# Mutational analysis of an antibody Fv against a Priestia MaoC-like protein

Target, a MaoC-like domain-containing protein from Priestia: MKTYTIFVSEEDINNYAKVSSDYNPIHMNREEAKKYGFKDRIGHGMLSMGKVMASLSSSIPKRSYVKQYNMTFLSPLYIGQSISLTVEEKGETLHVKGVCEGENIVKGKISFSSL

Starting Fv: VH: EVQLVESGGGLVQPGGSLRLSCAASGFTLSYFDMNWVRQAPGKGLEWVGEIKDKAKNYTTHYAESVKGRFTISRDDSKNSLYLQMNSLKTEDTAVYYCARGPLKFGNNFYYYYFKPPWGQGTTVTVSS VL: DIVMTQTPLSLSVTPGQPASISCKSSQSLLHSNGHTYFNWVLQKPGQSPQRLIYEISNRDSGVPDRFSGSGSGTDFTLKISRVEAEDVGVYYCMQDLSYLTFGQGTKLEIK

Co-folded model of the target and the binder:
């Protein structure tokens, strides 16, 4: 079981919005996000998946490819919030759990296939 | 902090009318579908009706038991929700709650649900 | 309308023993966005209703891990692995796919 830390910066959000064309105000504008009842802007789902995958790069089996990658958000992932990831290997699958201050934020599964 | 506060409950005779209010804070009412839910003494929770958000043109829907007698409205400039109750019956005796509907964005990563706030409720007693 | 059918309607449980509550919906609560709009709500004596579990199995903040939810589609279960005195109240299943509809409630009491 290995532990990693991720967060989503304002720069991450701005860059991802540009490449994805996802400018939803809940990601881009603090005051608009607050109208939904969020404390601040929240990270894009795909951006967060990308941050998780990048942080796990040293744990990825050599000569493999991602067969399936699913992530479920249990709570908002706020801009600048540090998320502690724990990773558990179960066969050809990595089980990922992300926590911040005792609150579950994300859970996910990444399965691999050998080349 | 997200809050809902109900008010306007009281004692009314059968056939009477009463207007309930729900004041929202910490979020913008027009961004959400809003609901009224009630609980008769010693009974379970019963959905009363909904009013859709601004994007859905404030369309309303009602439980069959109140259709034609109750009207939901909202005043987004006051961030407030209303329930007008007419032709009241003893069966309408209950604690009335307002409740915020869930987020329904078109992206599977942003359909996680914040707790819809529940207020403390306001009591309506219909008795002769 | 989506009908929620809850069983049992009451439970009397010795402290430390498990409890289980079932709920069946009249149609699937799975939305095309991939989310299932099924929740458990607890109303403790003298209190307003509070959500306990959302989307089948996710505990809200502050909910003890002795509470667990499971199910899919139309069949859902809430389990309490070891009932404590503070768990007394009425448990409702709730769907929020189309309006809000509730099960009849299960009153949990301590023997």

The site comprised a helical patch around target Y36, the adjacent loop residue F38, and a largely hydrophobic surface including G45, M46, M49 and F73. The antibody's heavy chain (HC) covered these with CDR-H1 and CDR-H3, while its light chain (LC) met target L74. Residues are numbered sequentially along each chain, not by an antibody scheme. All structures and binding outcomes were computed predictions rather than measurements.

## Trial 1: HC R100T + HC F114M

HC R100T + HC F114M ranked far lower than the starting design, which remained the current lead. HC R100 had grazed target Y36, and HC F114 had rested against target F38 and P76. The variant could not be placed reliably, and neither mutation could be singled out.

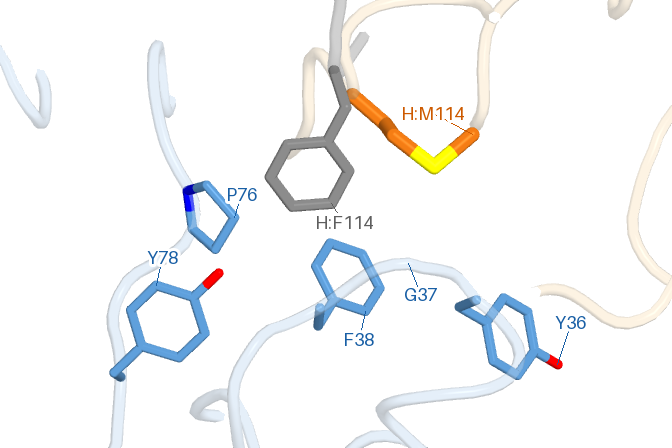
HC F114M near target F38 and P76, with the old side chain gray, the new one orange and target residues blue. The close-ups each come from a single predicted structure, whose polar contacts are dashed; the description keeps to bonds found in a majority of the models.

## Trial 2: HC Y111F + LC Y54W

HC Y111F + LC Y54W gave a better predicted binder and became the current lead. HC Y111 had lacked a stable contact, whereas F111 formed main-chain hydrogen bonds with target strand residues M71 and F73. LC W54 gave up the tyrosine's hydrogen bond to the target L74 backbone but covered both T72 and L74. Strand pairing and the broader indole ring may have outweighed the loss of HC L103 and F105 packing against target Y36, although neither mutation was tested alone.

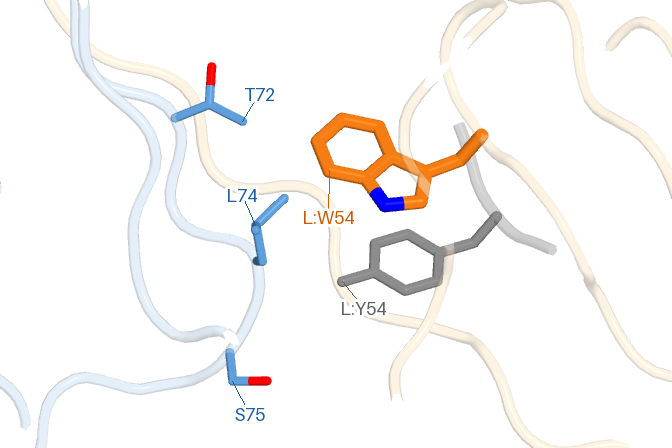
LC Y54W beside target T72, L74 and S75.

## Trial 3: HC F109Y + HC Y110P

HC F109Y + HC Y110P was expected to reduce affinity and was discarded. HC residue 109 moved from target M49 to H27, losing its backbone bond to M71. HC Y110 had covered target G45, M46, M49 and F73, but proline reached only G45 and F73. The strand pairing of HC F111 also disappeared, possibly because proline constrained the neighbouring backbone.

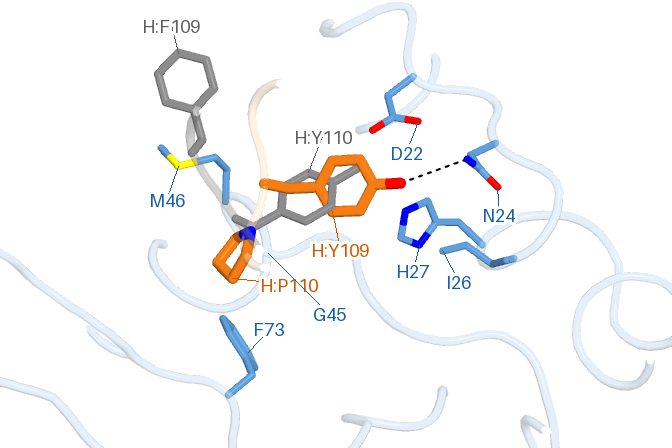
HC F109Y + HC Y110P near target H27, G45 and F73, with the old binder superposed on the new pose.

## Trial 4: HC F27Y + HC F111T

HC F27Y + HC F111T ranked lower than the current lead. HC residue 27 stayed at the fringe of the interface, while HC T111 no longer bonded to the backbone of target M71 and F73. Side-chain identity may therefore have influenced main-chain pairing, though the joint change left the cause open.

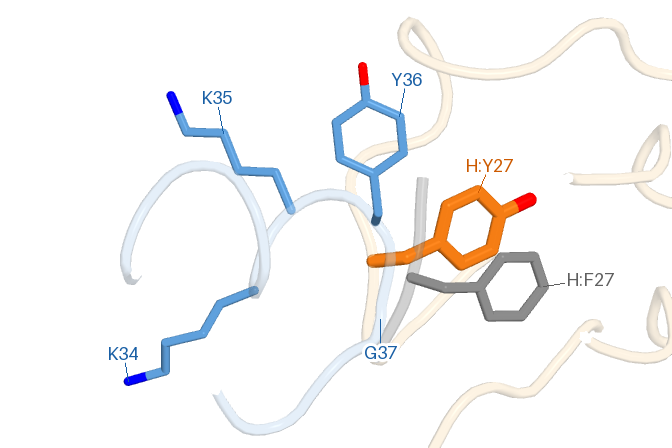
HC F27Y beside target K34, K35, Y36 and G37.

## Trial 5: HC Y110N

HC Y110N produced a predicted loss and was not kept. Asparagine only brushed target G45 and F73 and lost the tyrosine's packing against M46 and M49. Backbone bonds from HC N108 to target N70 and HC F111 to target M71 also vanished. A small polar amide was probably a poor substitute for a ring on this methionine-rich surface.

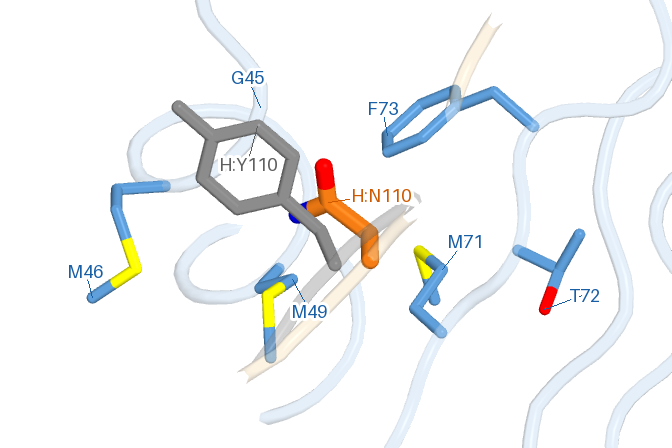
HC Y110N among target G45, M46, M49 and F73.

## Trial 6: HC Y112F

With HC Y112F, the Fv was expected to be a weaker binder, so the current lead stood. The tyrosine had hydrogen-bonded to the backbone of target G43 and G45 and leaned on F73. Phenylalanine held no stable contact and the pose shifted, suggesting that the hydroxyl helped anchor this version of the loop.

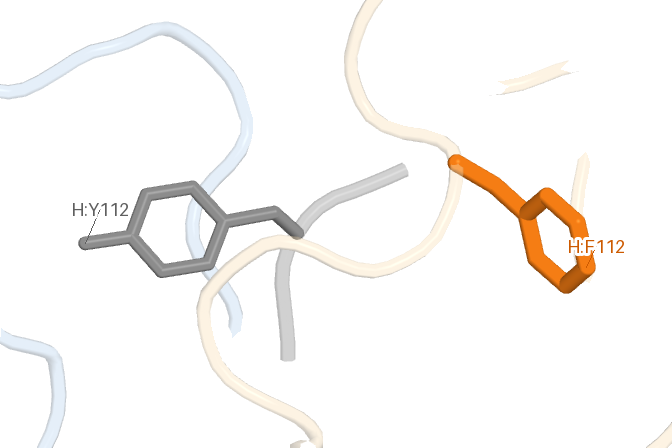
HC Y112F, with the old binder superposed on the new pose and no target residue near enough to draw.

## Trial 7: HC L103V

HC L103V ranked lower and was set aside. Leucine had packed against target F38, whereas valine made no persistent contact. The shorter side chain presumably could not reach the ring.

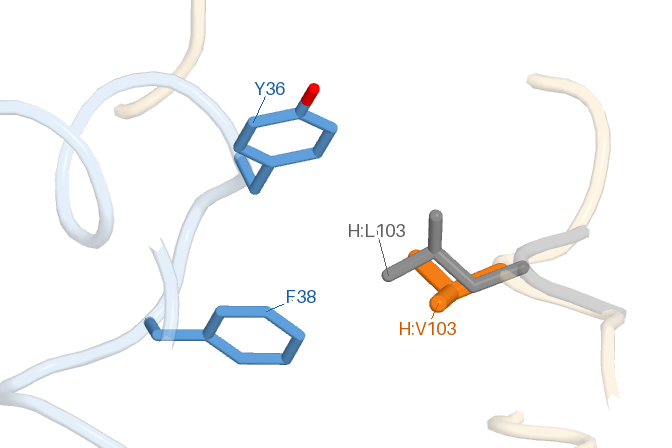
HC L103V near target Y36 and F38.

## Trial 8: HC Y113D

HC Y113D was expected to enhance affinity and joined the current lead. HC Y113 had shared a main-chain hydrogen bond with target F73, while aspartate had no lasting contact with the target. The contacts did not explain the gain.

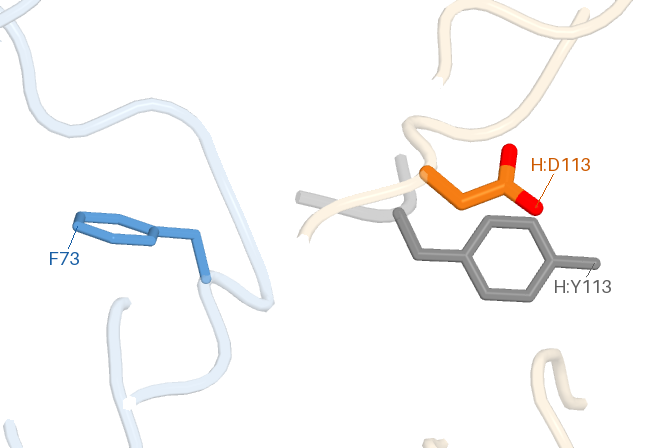
HC Y113D beside target F73.

## Trial 9: HC Y112R

HC Y112R made a far poorer predicted binder and was rejected. Arginine lost the tyrosine's packing against target F73, and HC L103, N108 and F109 lost contacts with target F38, N70 and M46, respectively. A flexible, charged side chain appeared ill suited to this nonpolar region.

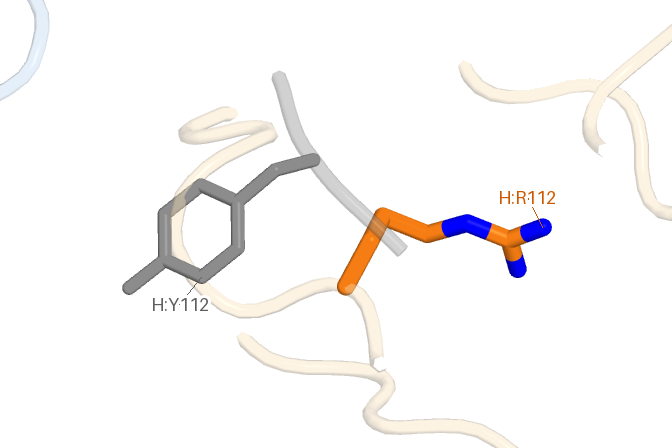
HC Y112R, with the old binder overlaid on the new pose and no target residue within drawing range.

## Trial 10: HC F32V + HC F105L

A large predicted loss followed HC F32V + HC F105L, and neither was retained. HC V32 lost the phenylalanine's contact with target Y36, while HC L105 still met target I26. The hydrogen bond from HC Y31 to target E32 also disappeared. This pattern pointed towards HC position 32 without isolating it.

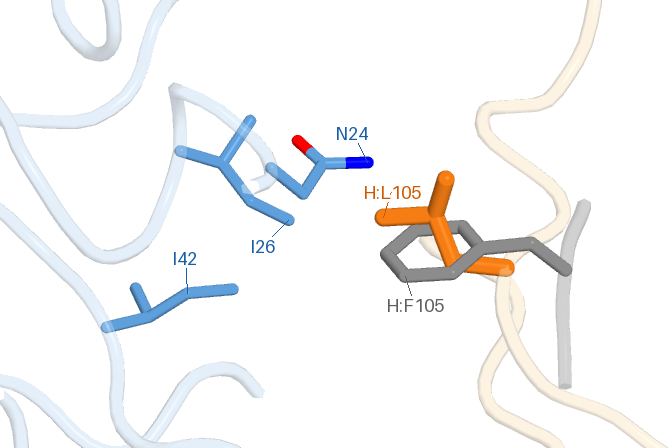
HC F105L near target N24, I26 and I42.

## Trial 11: HC F27D

HC F27D ranked far lower than the current lead. No reliable pose emerged, even though the phenylalanine had only skimmed target K34 to G37. An aromatic residue here commonly supports the fold of CDR-H1, so the charge may have disrupted the loop itself.

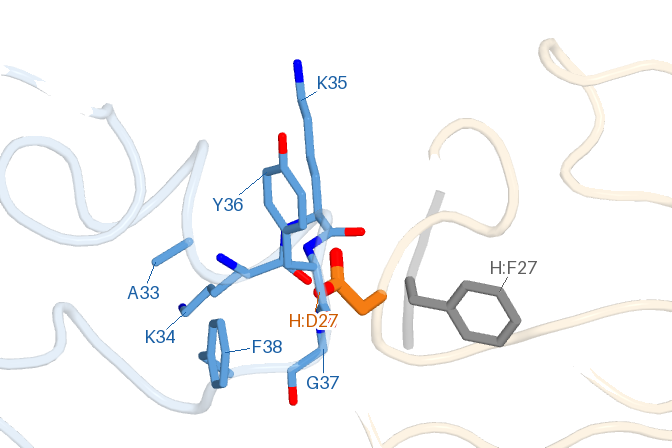
HC F27D overlaid on the earlier design's pose, near target K34, K35, Y36 and G37.

## Trial 12: HC F32Y + HC Y110P

HC F32Y + HC Y110P was a poorer predicted binder, leaving the current lead unchanged. HC Y32 kept its packing against target Y36 and added a hydrogen bond to that residue's backbone. HC P110, however, lost the tyrosine's hold on target G45, M46, M49, M71 and F73. Given the result for HC Y110N, removal of this ring was the likelier cause.

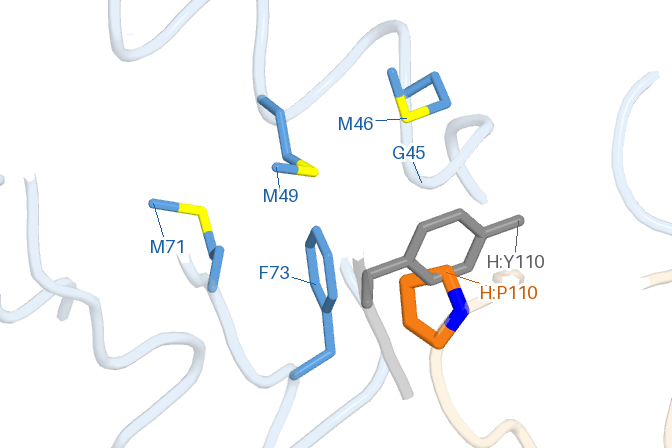
HC Y110P among target G45, M46, M49, M71 and F73.

## Trial 13: HC F111I + LC N58T

Affinity was expected to fall with HC F111I + LC N58T, and the pair was dropped. HC I111 preserved the backbone bonds to target M71 and F73. LC N58 had packed against target L74 and hydrogen-bonded to K107, both of which threonine only grazed. That was the visible loss, but a cost from isoleucine could not be excluded.

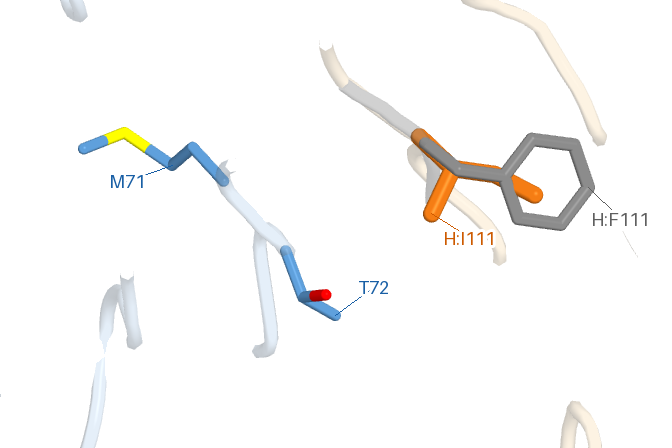
HC F111I beside target M71 and T72.

## Trial 14: HC Y112F + HC F114M

HC Y112F + HC F114M ranked higher and became the current lead. HC residue 112, previously against target F73 alone, now covered F38, F73, S75 and P76, the patch formerly held by HC F114. HC M114 kept only target F38, which HC F105 also reached. Methionine may have made room for the ring at HC position 112. Both mutations had appeared in lower-ranking variants before HC Y113D was adopted, so their value seemed to depend on context.

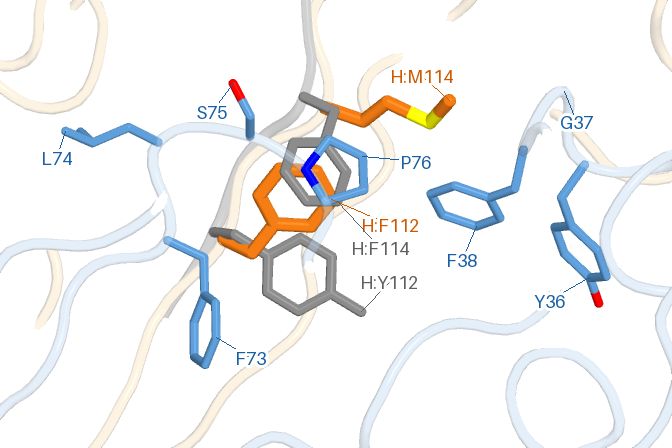
HC Y112F + HC F114M near target F38, F73, S75 and P76.

## Trial 15: HC F32D

The HC F32D variant was expected to be a much weaker binder and was not carried forward. Phenylalanine had lain against target Y36, and with aspartate no dependable complex was predicted. Replacing a nonpolar ring with a carboxylate probably undermined this CDR-H1 contact.

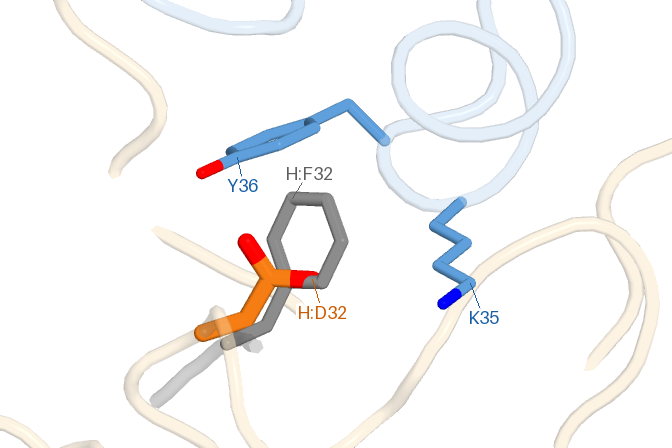
HC F32D beside target K35 and Y36.

## HC Y111F + HC Y112F + HC Y113D + HC F114M + LC Y54W

The best design combined the mutations of trials 2, 8 and 14. It ranked far higher than the starting Fv, and its interface was predicted with confidence.

Final Fv: VH: EVQLVESGGGLVQPGGSLRLSCAASGFTLSYFDMNWVRQAPGKGLEWVGEIKDKAKNYTTHYAESVKGRFTISRDDSKNSLYLQMNSLKTEDTAVYYCARGPLKFGNNFYFFDMKPPWGQGTTVTVSS VL: DIVMTQTPLSLSVTPGQPASISCKSSQSLLHSNGHTYFNWVLQKPGQSPQRLIWEISNRDSGVPDRFSGSGSGTDFTLKISRVEAEDVGVYYCMQDLSYLTFGQGTKLEIK

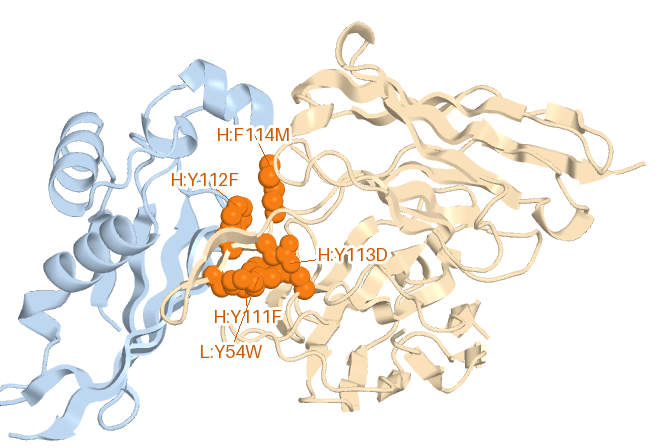
The final complex, with the target pale blue, the binder pale orange and side chains that differ from the start as orange spheres.

The predictions favoured a CDR-H3 whose backbone, at HC N108, F109 and F111, bonded to the target strand from N70 to F73. Around it, they favoured aromatic HC F109 and Y110 over target M46 and M49, leucine's reach at HC position 103, and HC F112 paired with M114 near target F38. Aspartate was preferred to tyrosine at HC position 113, for no evident reason. On the flanks, the best design placed HC Y31 and F32 against target Y36, LC W54 over target T72 and L74, and polar LC N58 beside target K107.

The predictions disfavoured aspartate at HC positions 27 and 32, arginine at HC position 112, a shorter side chain at HC position 103, and every tested variant lacking the ring of HC Y110.